The starting design is an antibody Fv against a RusA family crossover junction endodeoxyribonuclease.

Target: MSVRRGKYVVANNADKLYSWRQDVAARALEHLPESWNKEAPVSLRCEFVFPRPKGHFSTAKGRTHETVPSAPIHHIVPPDNDKLVRAVGDALSVTRAVLRDDSLIVSIHSLKRYARHDEPVGTTITVTALDS

Starting design: VH: EVQLVQSGAEVKKPGASVKVSCKASGYNVAYRSMHWVRQAPGQGLEWIGYILPILGRITYRRKFQGRVTMTADTSTSTVYMELSSLRSEDTAVYYCARFKGEESALAYWGQGTLVTVSS VL: DVQVTQSPSSLSASVGDRVTITCRSSQSLVNVVGKNLLSWYLHKPGKAPQLLIYEASNRASGVPDRFSGSGSGTDFTLTISSLQPEDFATYYCQQTYSDVFTFGQGTKVEIK

Here is the predicted structure of the unmutated complex.
Amino acid sequence: MSVRRGKYVVANNADKLYSWRQDVAARALEHLPESWNKEAPVSLRCEFVFPRPKGHFSTAKGRTHETVPSAPIHHIVPPDNDKLVRAVGDALSVTRAVLRDDSLIVSIHSLKRYARHDEPVGTTITVTALDS
Amino acid sequence: EVQLVQSGAEVKKPGASVKVSCKASGYNVAYRSMHWVRQAPGQGLEWIGYILPILGRITYRRKFQGRVTMTADTSTSTVYMELSSLRSEDTAVYYCARFKGEESALAYWGQGTLVTVSS
Amino acid sequence: DVQVTQSPSSLSASVGDRVTITCRSSQSLVNVVGKNLLSWYLHKPGKAPQLLIYEASNRASGVPDRFSGSGSGTDFTLTISSLQPEDFATYYCQQTYSDVFTFGQGTKVEIK
Repeated sequence: MSVRRGKYVVANNADKLYSWRQDVAARALEHLPESWNKEAPVSLRCEFVFPRPKGHFSTAKGRTHETVPSAPIHHIVPPDNDKLVRAVGDALSVTRAVLRDDSLIVSIHSLKRYARHDEPVGTTITVTALDS
Repeated sequence: EVQLVQSGAEVKKPGASVKVSCKASGYNVAYRSMHWVRQAPGQGLEWIGYILPILGRITYRRKFQGRVTMTADTSTSTVYMELSSLRSEDTAVYYCARFKGEESALAYWGQGTLVTVSS
Repeated sequence: DVQVTQSPSSLSASVGDRVTITCRSSQSLVNVVGKNLLSWYLHKPGKAPQLLIYEASNRASGVPDRFSGSGSGTDFTLTISSLQPEDFATYYCQQTYSDVFTFGQGTKVEIK
């Protein structure tokens, strides 16, 4: 069983999304275990951590790290979670070296959310090889 | 077993170019990044850049941009680094090194290639 | 570019001494899964560099347990608990957090 990790910036437009997918592919290849089987069925876990806009925080002195009551808890704006997952699947299969084909992804668990206080933003991608 | 074997020592004049080879065995060279590092006499290790052949992804340290070219020949399992417009300060031992993902570090190293630039 | 700076530049020590080398990064090297992407290498003249410590604190295969790494974020330490004759070398830290891998300037450990 193997785990893939990467720090990636998620983009809102096609040009930046293409660059982001290239970064995911490169990081996946660099972190590939020495004995990885690209033919194995896999489960995919994604966690997309976004920066919270400054307008969500209190302007009160000493409380600027606190969100205001009107700030949404969840990340409910673009980009869409399913579009992000599709981009990950494409990135993992583009070279046919991490995954021979994205049809090998038999299960997906994905969350997009805001960063917690002092949490680094980025994307975590976990590819777990399954018994076939 | 991963092994990296580099080409032999070179003597060059200022203004010339040098092309150092790194022949890889024990893995598919196309799928892993190959890094280049040098050490000039009396100096520390200096990272030059890398190539990830299957994606055509190449990154050079800014000071080498425009003078360094990295290529790969996957059919011979060989990666090349060419440095042009050589100066005396380019005299160094040049190493190829392969990143190991489980360790997030340069775990495999070539034996080094001495490049001497003298008039 | 992410800069890493070592201290000291050189030191003199005797066999059996405890040696401490520090590495400071211009920015945090913690990735999104909590790993510190800093490594330590040993380099002797005429030999290829040797990986000693990866992810700040893990010894690479075959590295003696007198070598240990510690630290997180921006401040990192390599410790040699009892210096041996074969440990006289130059030591380098390197960050692999960014796409441009950078080495520290090195610390030469010399026999007193």

All structures and binding outcomes here are computed predictions, not experimental measurements. Numbering is sequential along each chain; H: and L: mark the antibody's heavy and light chains, and unprefixed residues belong to the target.

The heavy chain sits over a target helix and the loop that follows it. In CDR-H2, H:Leu52, H:Ile54 and H:Leu55 cover a patch formed by Ala25, Ala26, Leu29 and Thr95, while H:Arg57 pairs with Asp23. CDR-H1 reaches the loop backbone through H:Arg32, and CDR-H3 lies along Glu30, Pro33 and Glu34. Each design modifies the incumbent, the best design so far.

## Design 1

Changing H:arginine 32 to valine is predicted to weaken binding greatly. The arginine rests against Leu32 and hydrogen-bonds to the backbone of Leu32 and Pro33. Valine is short and has no side-chain donor, which may explain why the variant cannot be placed reliably.

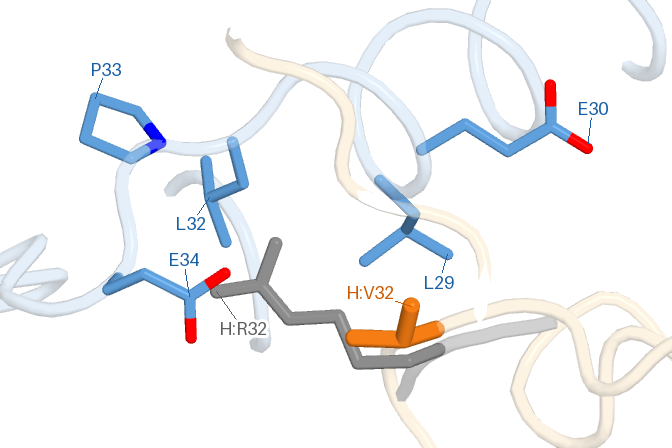
H:arginine 32 to valine, overlaid on the earlier pose near Leu32 and Pro33, with the old side chain gray, the new one orange and target residues blue. Throughout, dashed lines are the polar contacts of just the one model drawn; the text goes by what most predictions agree on, which may be fewer bonds.

## Design 2

With H:leucine 52 to isoleucine and H:arginine 98 to glutamine, the design ranks far lower. The leucine lay against Ala26 and Leu29, and the arginine formed a salt bridge with Glu34. No dependable pose emerges; altered branching, lost charge or both could be responsible.

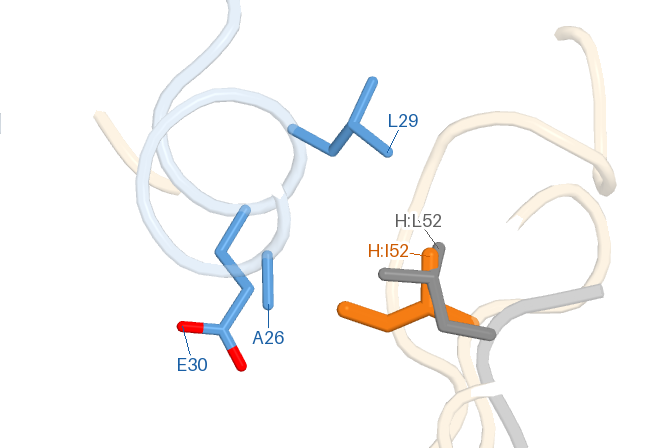
H:leucine 52 to isoleucine beside Ala26, Leu29 and Glu30.

## Design 3

Changing H:tyrosine 31 to isoleucine and H:glutamate 103 to histidine increases predicted affinity, and both changes enter the incumbent. Position 31 trades contact with Ala97 for Leu29, a natural partner for an aliphatic side chain. Neither residue at 103 touches the target consistently, though removing an acid may help against this acidic site. The two contributions cannot be separated.

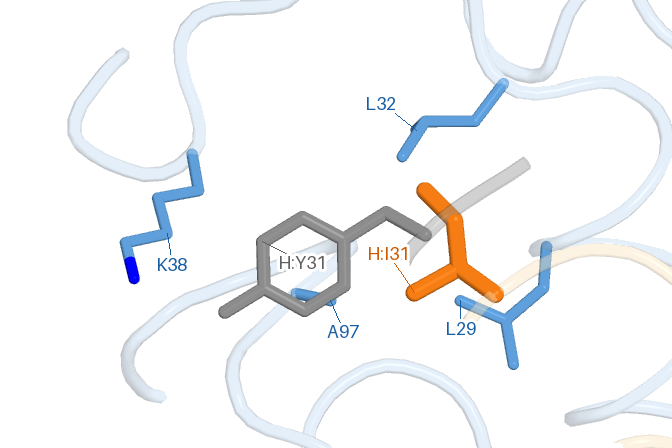
H:tyrosine 31 to isoleucine near Leu29, Leu32 and Ala97.

## Design 4

After H:leucine 55 to valine and H:arginine 57 to methionine, the modelled interaction gets weaker. Valine keeps Ala26 but loses Ala25, Leu29 and Thr95. Methionine still lies against Asp23 and Ala26 but cannot form the salt bridge to Asp23. The antibody shifts and L:Asp99 pairs with Arg27, apparently without making up the losses.

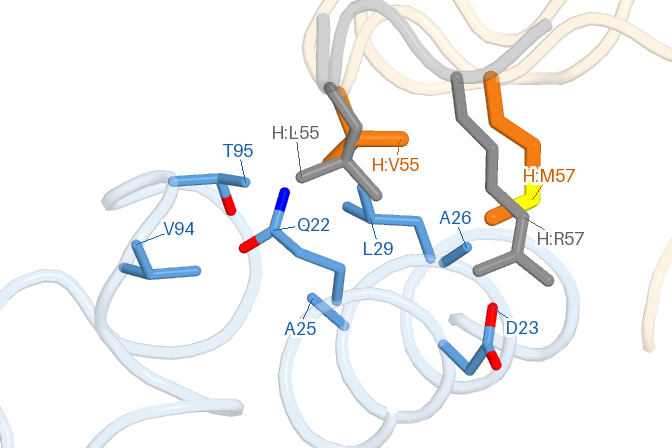
H:leucine 55 to valine and H:arginine 57 to methionine near Asp23, Ala26 and Leu29.

## Design 5

Combining H:tyrosine 50 to isoleucine with H:leucine 55 to alanine decreases predicted affinity. H:Ile50 grazes Glu30, where the tyrosine had no stable contact, and H:Ala55 only brushes Ala26 and Leu29. The pose moves, adding contacts to His31 and Glu34, but shortening H:Leu55 again seems to leave its patch poorly covered.

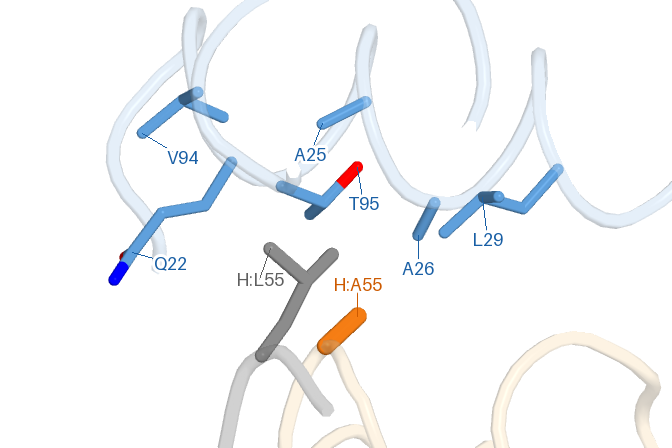
H:leucine 55 to alanine facing Ala25, Ala26, Leu29 and Thr95.

## Design 6

Changing H:arginine 32 to tryptophan and H:glycine 101 to asparagine makes the modelled interaction much weaker. In the incumbent, the arginine hydrogen-bonds to the backbone of Leu29, Glu30 and Leu32, and the glycine's backbone bonds to His31. The variant has no trustworthy placement, so lost bonds and crowding are only possible explanations.

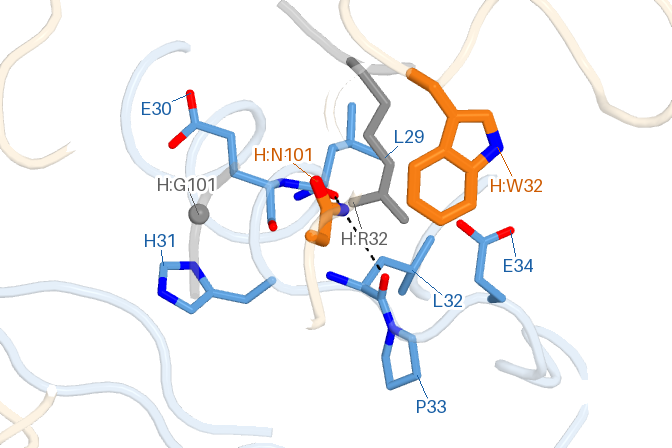
H:arginine 32 to tryptophan and H:glycine 101 to asparagine along Leu29 through Glu34.

## Design 7

Together, H:phenylalanine 99 to leucine and L:aspartate 99 to threonine are predicted to strengthen binding, and both carry forward. Leucine sits against Glu30 as phenylalanine did, while the light-chain position has no lasting contact before or after. H:Glu102 gains packing and a backbone hydrogen bond at Glu34, so the benefit may come indirectly from how CDR-H3 settles.

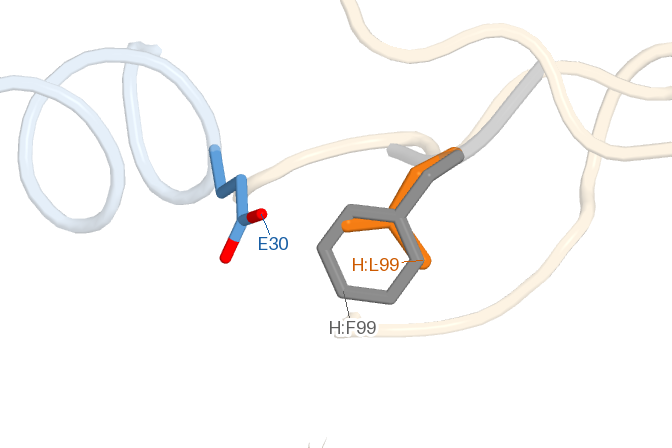
H:phenylalanine 99 to leucine beside Glu30, with the old binder overlaid on the new pose.

## Design 8

With H:arginine 98 to glutamine and L:valine 33 to proline, predicted affinity decreases sharply. The salt bridge to Glu34 disappears, and H:Lys100 and H:Glu102 stop packing there, although H:Tyr108 gains a hydrogen bond to it. The valine only skimmed Ser2 and Thr124, and proline still skims Thr124. The arginine change, shared with design 2, is the likelier cause, but it is never tested alone.

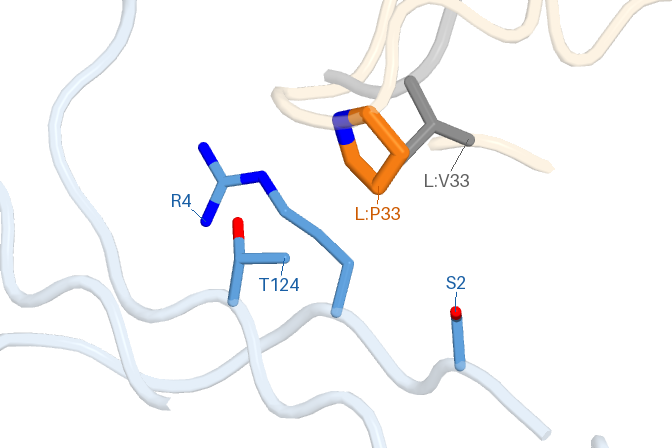
L:valine 33 to proline near Ser2, Arg4 and Thr124.

## Design 9

The design carrying H:isoleucine 31 to aspartate and H:serine 33 to glycine ranks lower. The isoleucine lies against Ala97 in this incumbent, whereas aspartate scarcely reaches Ala97 or Leu29. Glu30, only brushed by the serine, gains hydrogen bonds from the glycine backbone and H:His35. Placing a charge beside nonpolar residues may outweigh those gains, or glycine may loosen the loop.

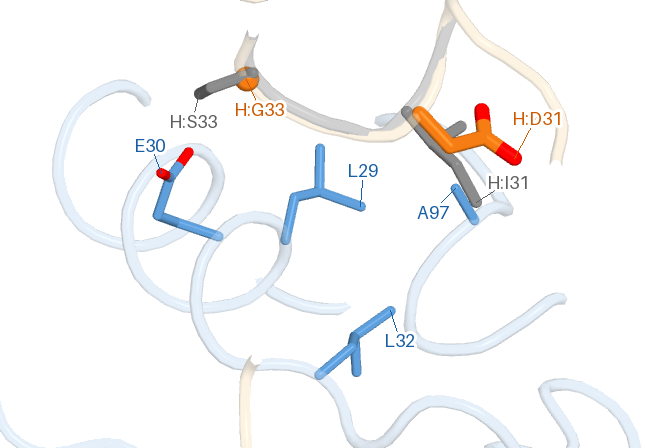
H:isoleucine 31 to aspartate and H:serine 33 to glycine near Leu29, Glu30 and Ala97.

## Design 10

Changing H:leucine 99 to lysine and H:tyrosine 108 to asparagine is predicted to weaken binding. Lysine turns packing against Glu30 into a salt bridge, but asparagine gives up the tyrosine's contact with Glu34. Elsewhere, hydrogen bonds to Gln22 and Leu29 appear, while others to Pro33 and Glu34 vanish along with packing at Ala97. A new charge pair does not guarantee a net gain.

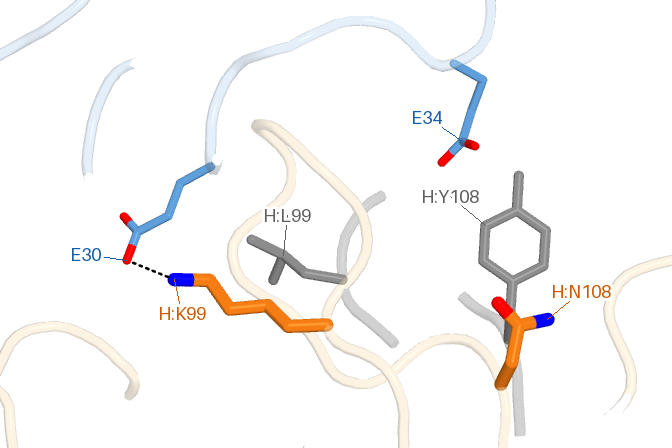
H:leucine 99 to lysine and H:tyrosine 108 to asparagine beside Glu30 and Glu34.

## Design 11

On its own, H:arginine 32 to tryptophan ranks far below the incumbent. The ring lies against Leu32 and Glu34, but the hydrogen bonds to the Leu32 and Pro33 backbone are gone. Since small valine and bulky tryptophan both fare badly, the position probably depends on arginine's flexible reach and hydrogen-bond donors.

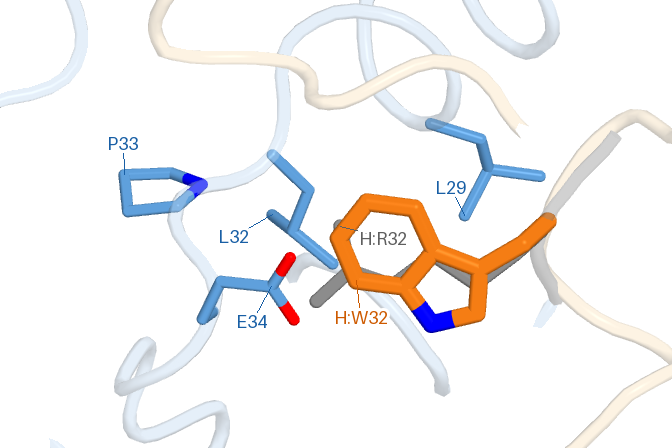
H:arginine 32 to tryptophan near Leu32, Pro33 and Glu34.

## Design 12

Changing L:valine 32 to glutamate and L:valine 33 to asparagine leaves predicted affinity essentially unchanged, and the incumbent stays. Glutamate keeps the contact with Arg4 and bonds to its backbone, while asparagine turns a faint touch on Ser2 into a hydrogen bond. Such peripheral bonds may merely replace bonds to water.

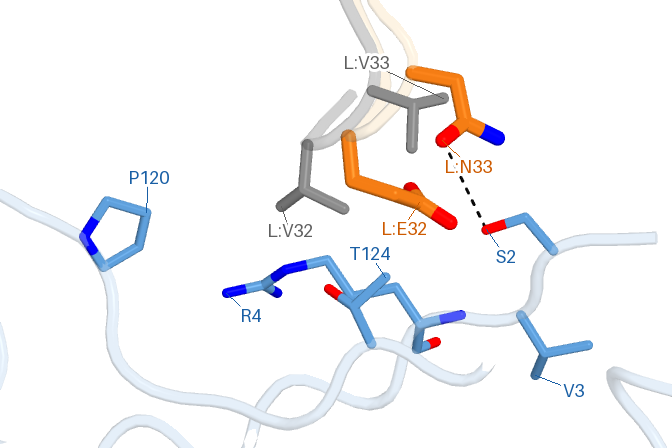
L:valine 32 to glutamate and L:valine 33 to asparagine near Ser2, Arg4 and Thr124.

## Design 13

With H:serine 33 to tyrosine, the modelled interaction gets stronger, and this design becomes the incumbent. Serine hardly reached Glu30; tyrosine lies against Leu29 and Glu30 and hydrogen-bonds to the Ala26 backbone. Its ring probably fills unused space while its hydroxyl anchors it. H:Arg57 also gains a bond to the Gln22 backbone, as H:Glu102 loses its bond to Glu34.

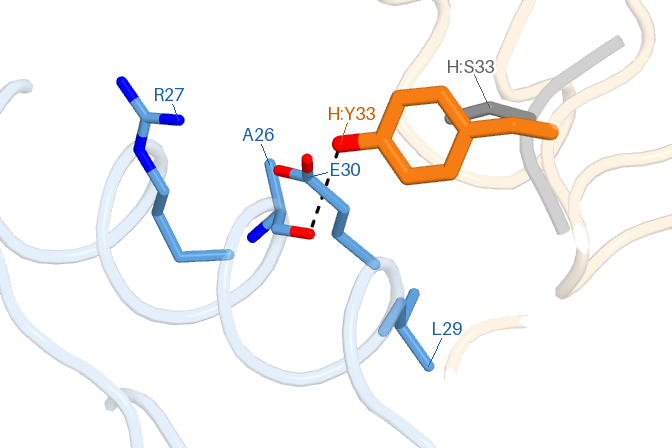
H:serine 33 to tyrosine beside Ala26, Leu29 and Glu30.

## Design 14

Pairing H:glutamate 102 to methionine with L:valine 32 to serine decreases predicted affinity. Methionine removes a like charge near Glu34 and keeps contact with Pro33, but no longer packs against Glu34. The incumbent's salt bridge from H:Arg32 to Glu34 also goes. Neither light-chain residue makes a steady contact, so the losses at Glu34 plausibly outweigh any relief from repulsion.

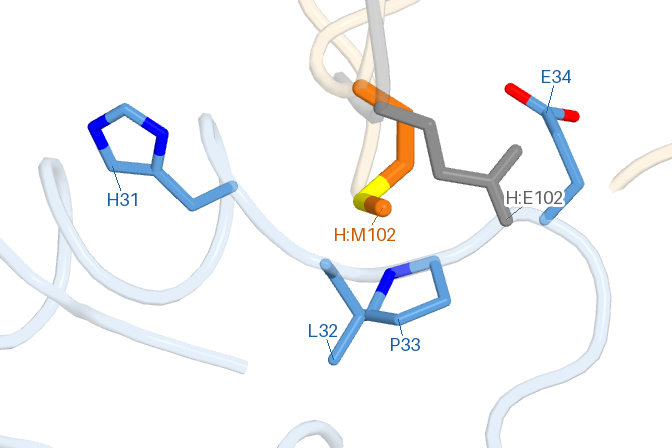
H:glutamate 102 to methionine near Pro33 and Glu34.

## Design 15

Changing H:isoleucine 54 to serine and H:arginine 57 to histidine weakens the modelled interaction. Isoleucine packed against Thr95, while serine only grazes it and Leu29. Histidine retains Ala26 but loses the Asp23 salt bridge and the Gln22 backbone bond, as might be expected of a shorter, mostly neutral side chain. Either change could account for the drop.

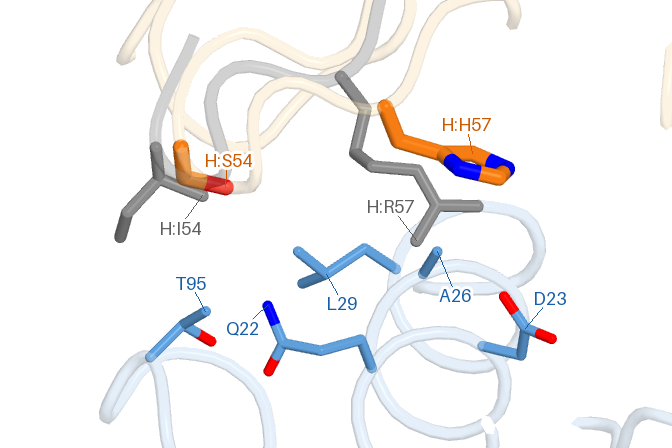
H:isoleucine 54 to serine and H:arginine 57 to histidine near Gln22, Asp23 and Thr95.

## The resulting design

Design 13 is the best overall, ranking far above the start with a confidently predicted interface. It carries H:Ile31, H:Tyr33, H:Leu99, H:His103 and L:Thr99.

Final design: VH: EVQLVQSGAEVKKPGASVKVSCKASGYNVAIRYMHWVRQAPGQGLEWIGYILPILGRITYRRKFQGRVTMTADTSTSTVYMELSSLRSEDTAVYYCARLKGEHSALAYWGQGTLVTVSS VL: DVQVTQSPSSLSASVGDRVTITCRSSQSLVNVVGKNLLSWYLHKPGKAPQLLIYEASNRASGVPDRFSGSGSGTDFTLTISSLQPEDFATYYCQQTYSTVFTFGQGTKVEIK

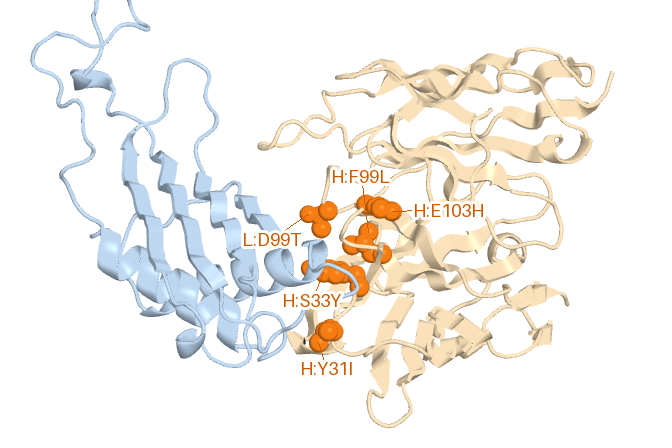
The whole final complex, with the target pale blue, the binder pale orange and side chains that differ from the start as orange spheres.

## What this target wants

The predictions favor nonpolar cover on the target helix, flanked by long, positively charged side chains. The clearest evidence, from single changes, supports H:Arg32 bonding to the Leu32 and Pro33 backbone, and H:Tyr33 lying across Leu29 and Glu30 while bonding to Ala26.

Paired changes suggest the rest. Aliphatic H:Ile31, H:Leu52, H:Ile54 and H:Leu55 suit the surface around Ala26, Leu29, Thr95 and Ala97, and H:Leu99 fits against Glu30. H:Arg57 and H:Arg98 complement Asp23 and Glu34, and H:Glu102 appears worth keeping despite its charge.

The predictions disfavor replacing these arginines, shrinking the nonpolar side chains or making them polar. Extra hydrogen bonds at the light-chain edge bring no evident benefit, and new salt bridges do not appear to repay the loss of established heavy-chain contacts.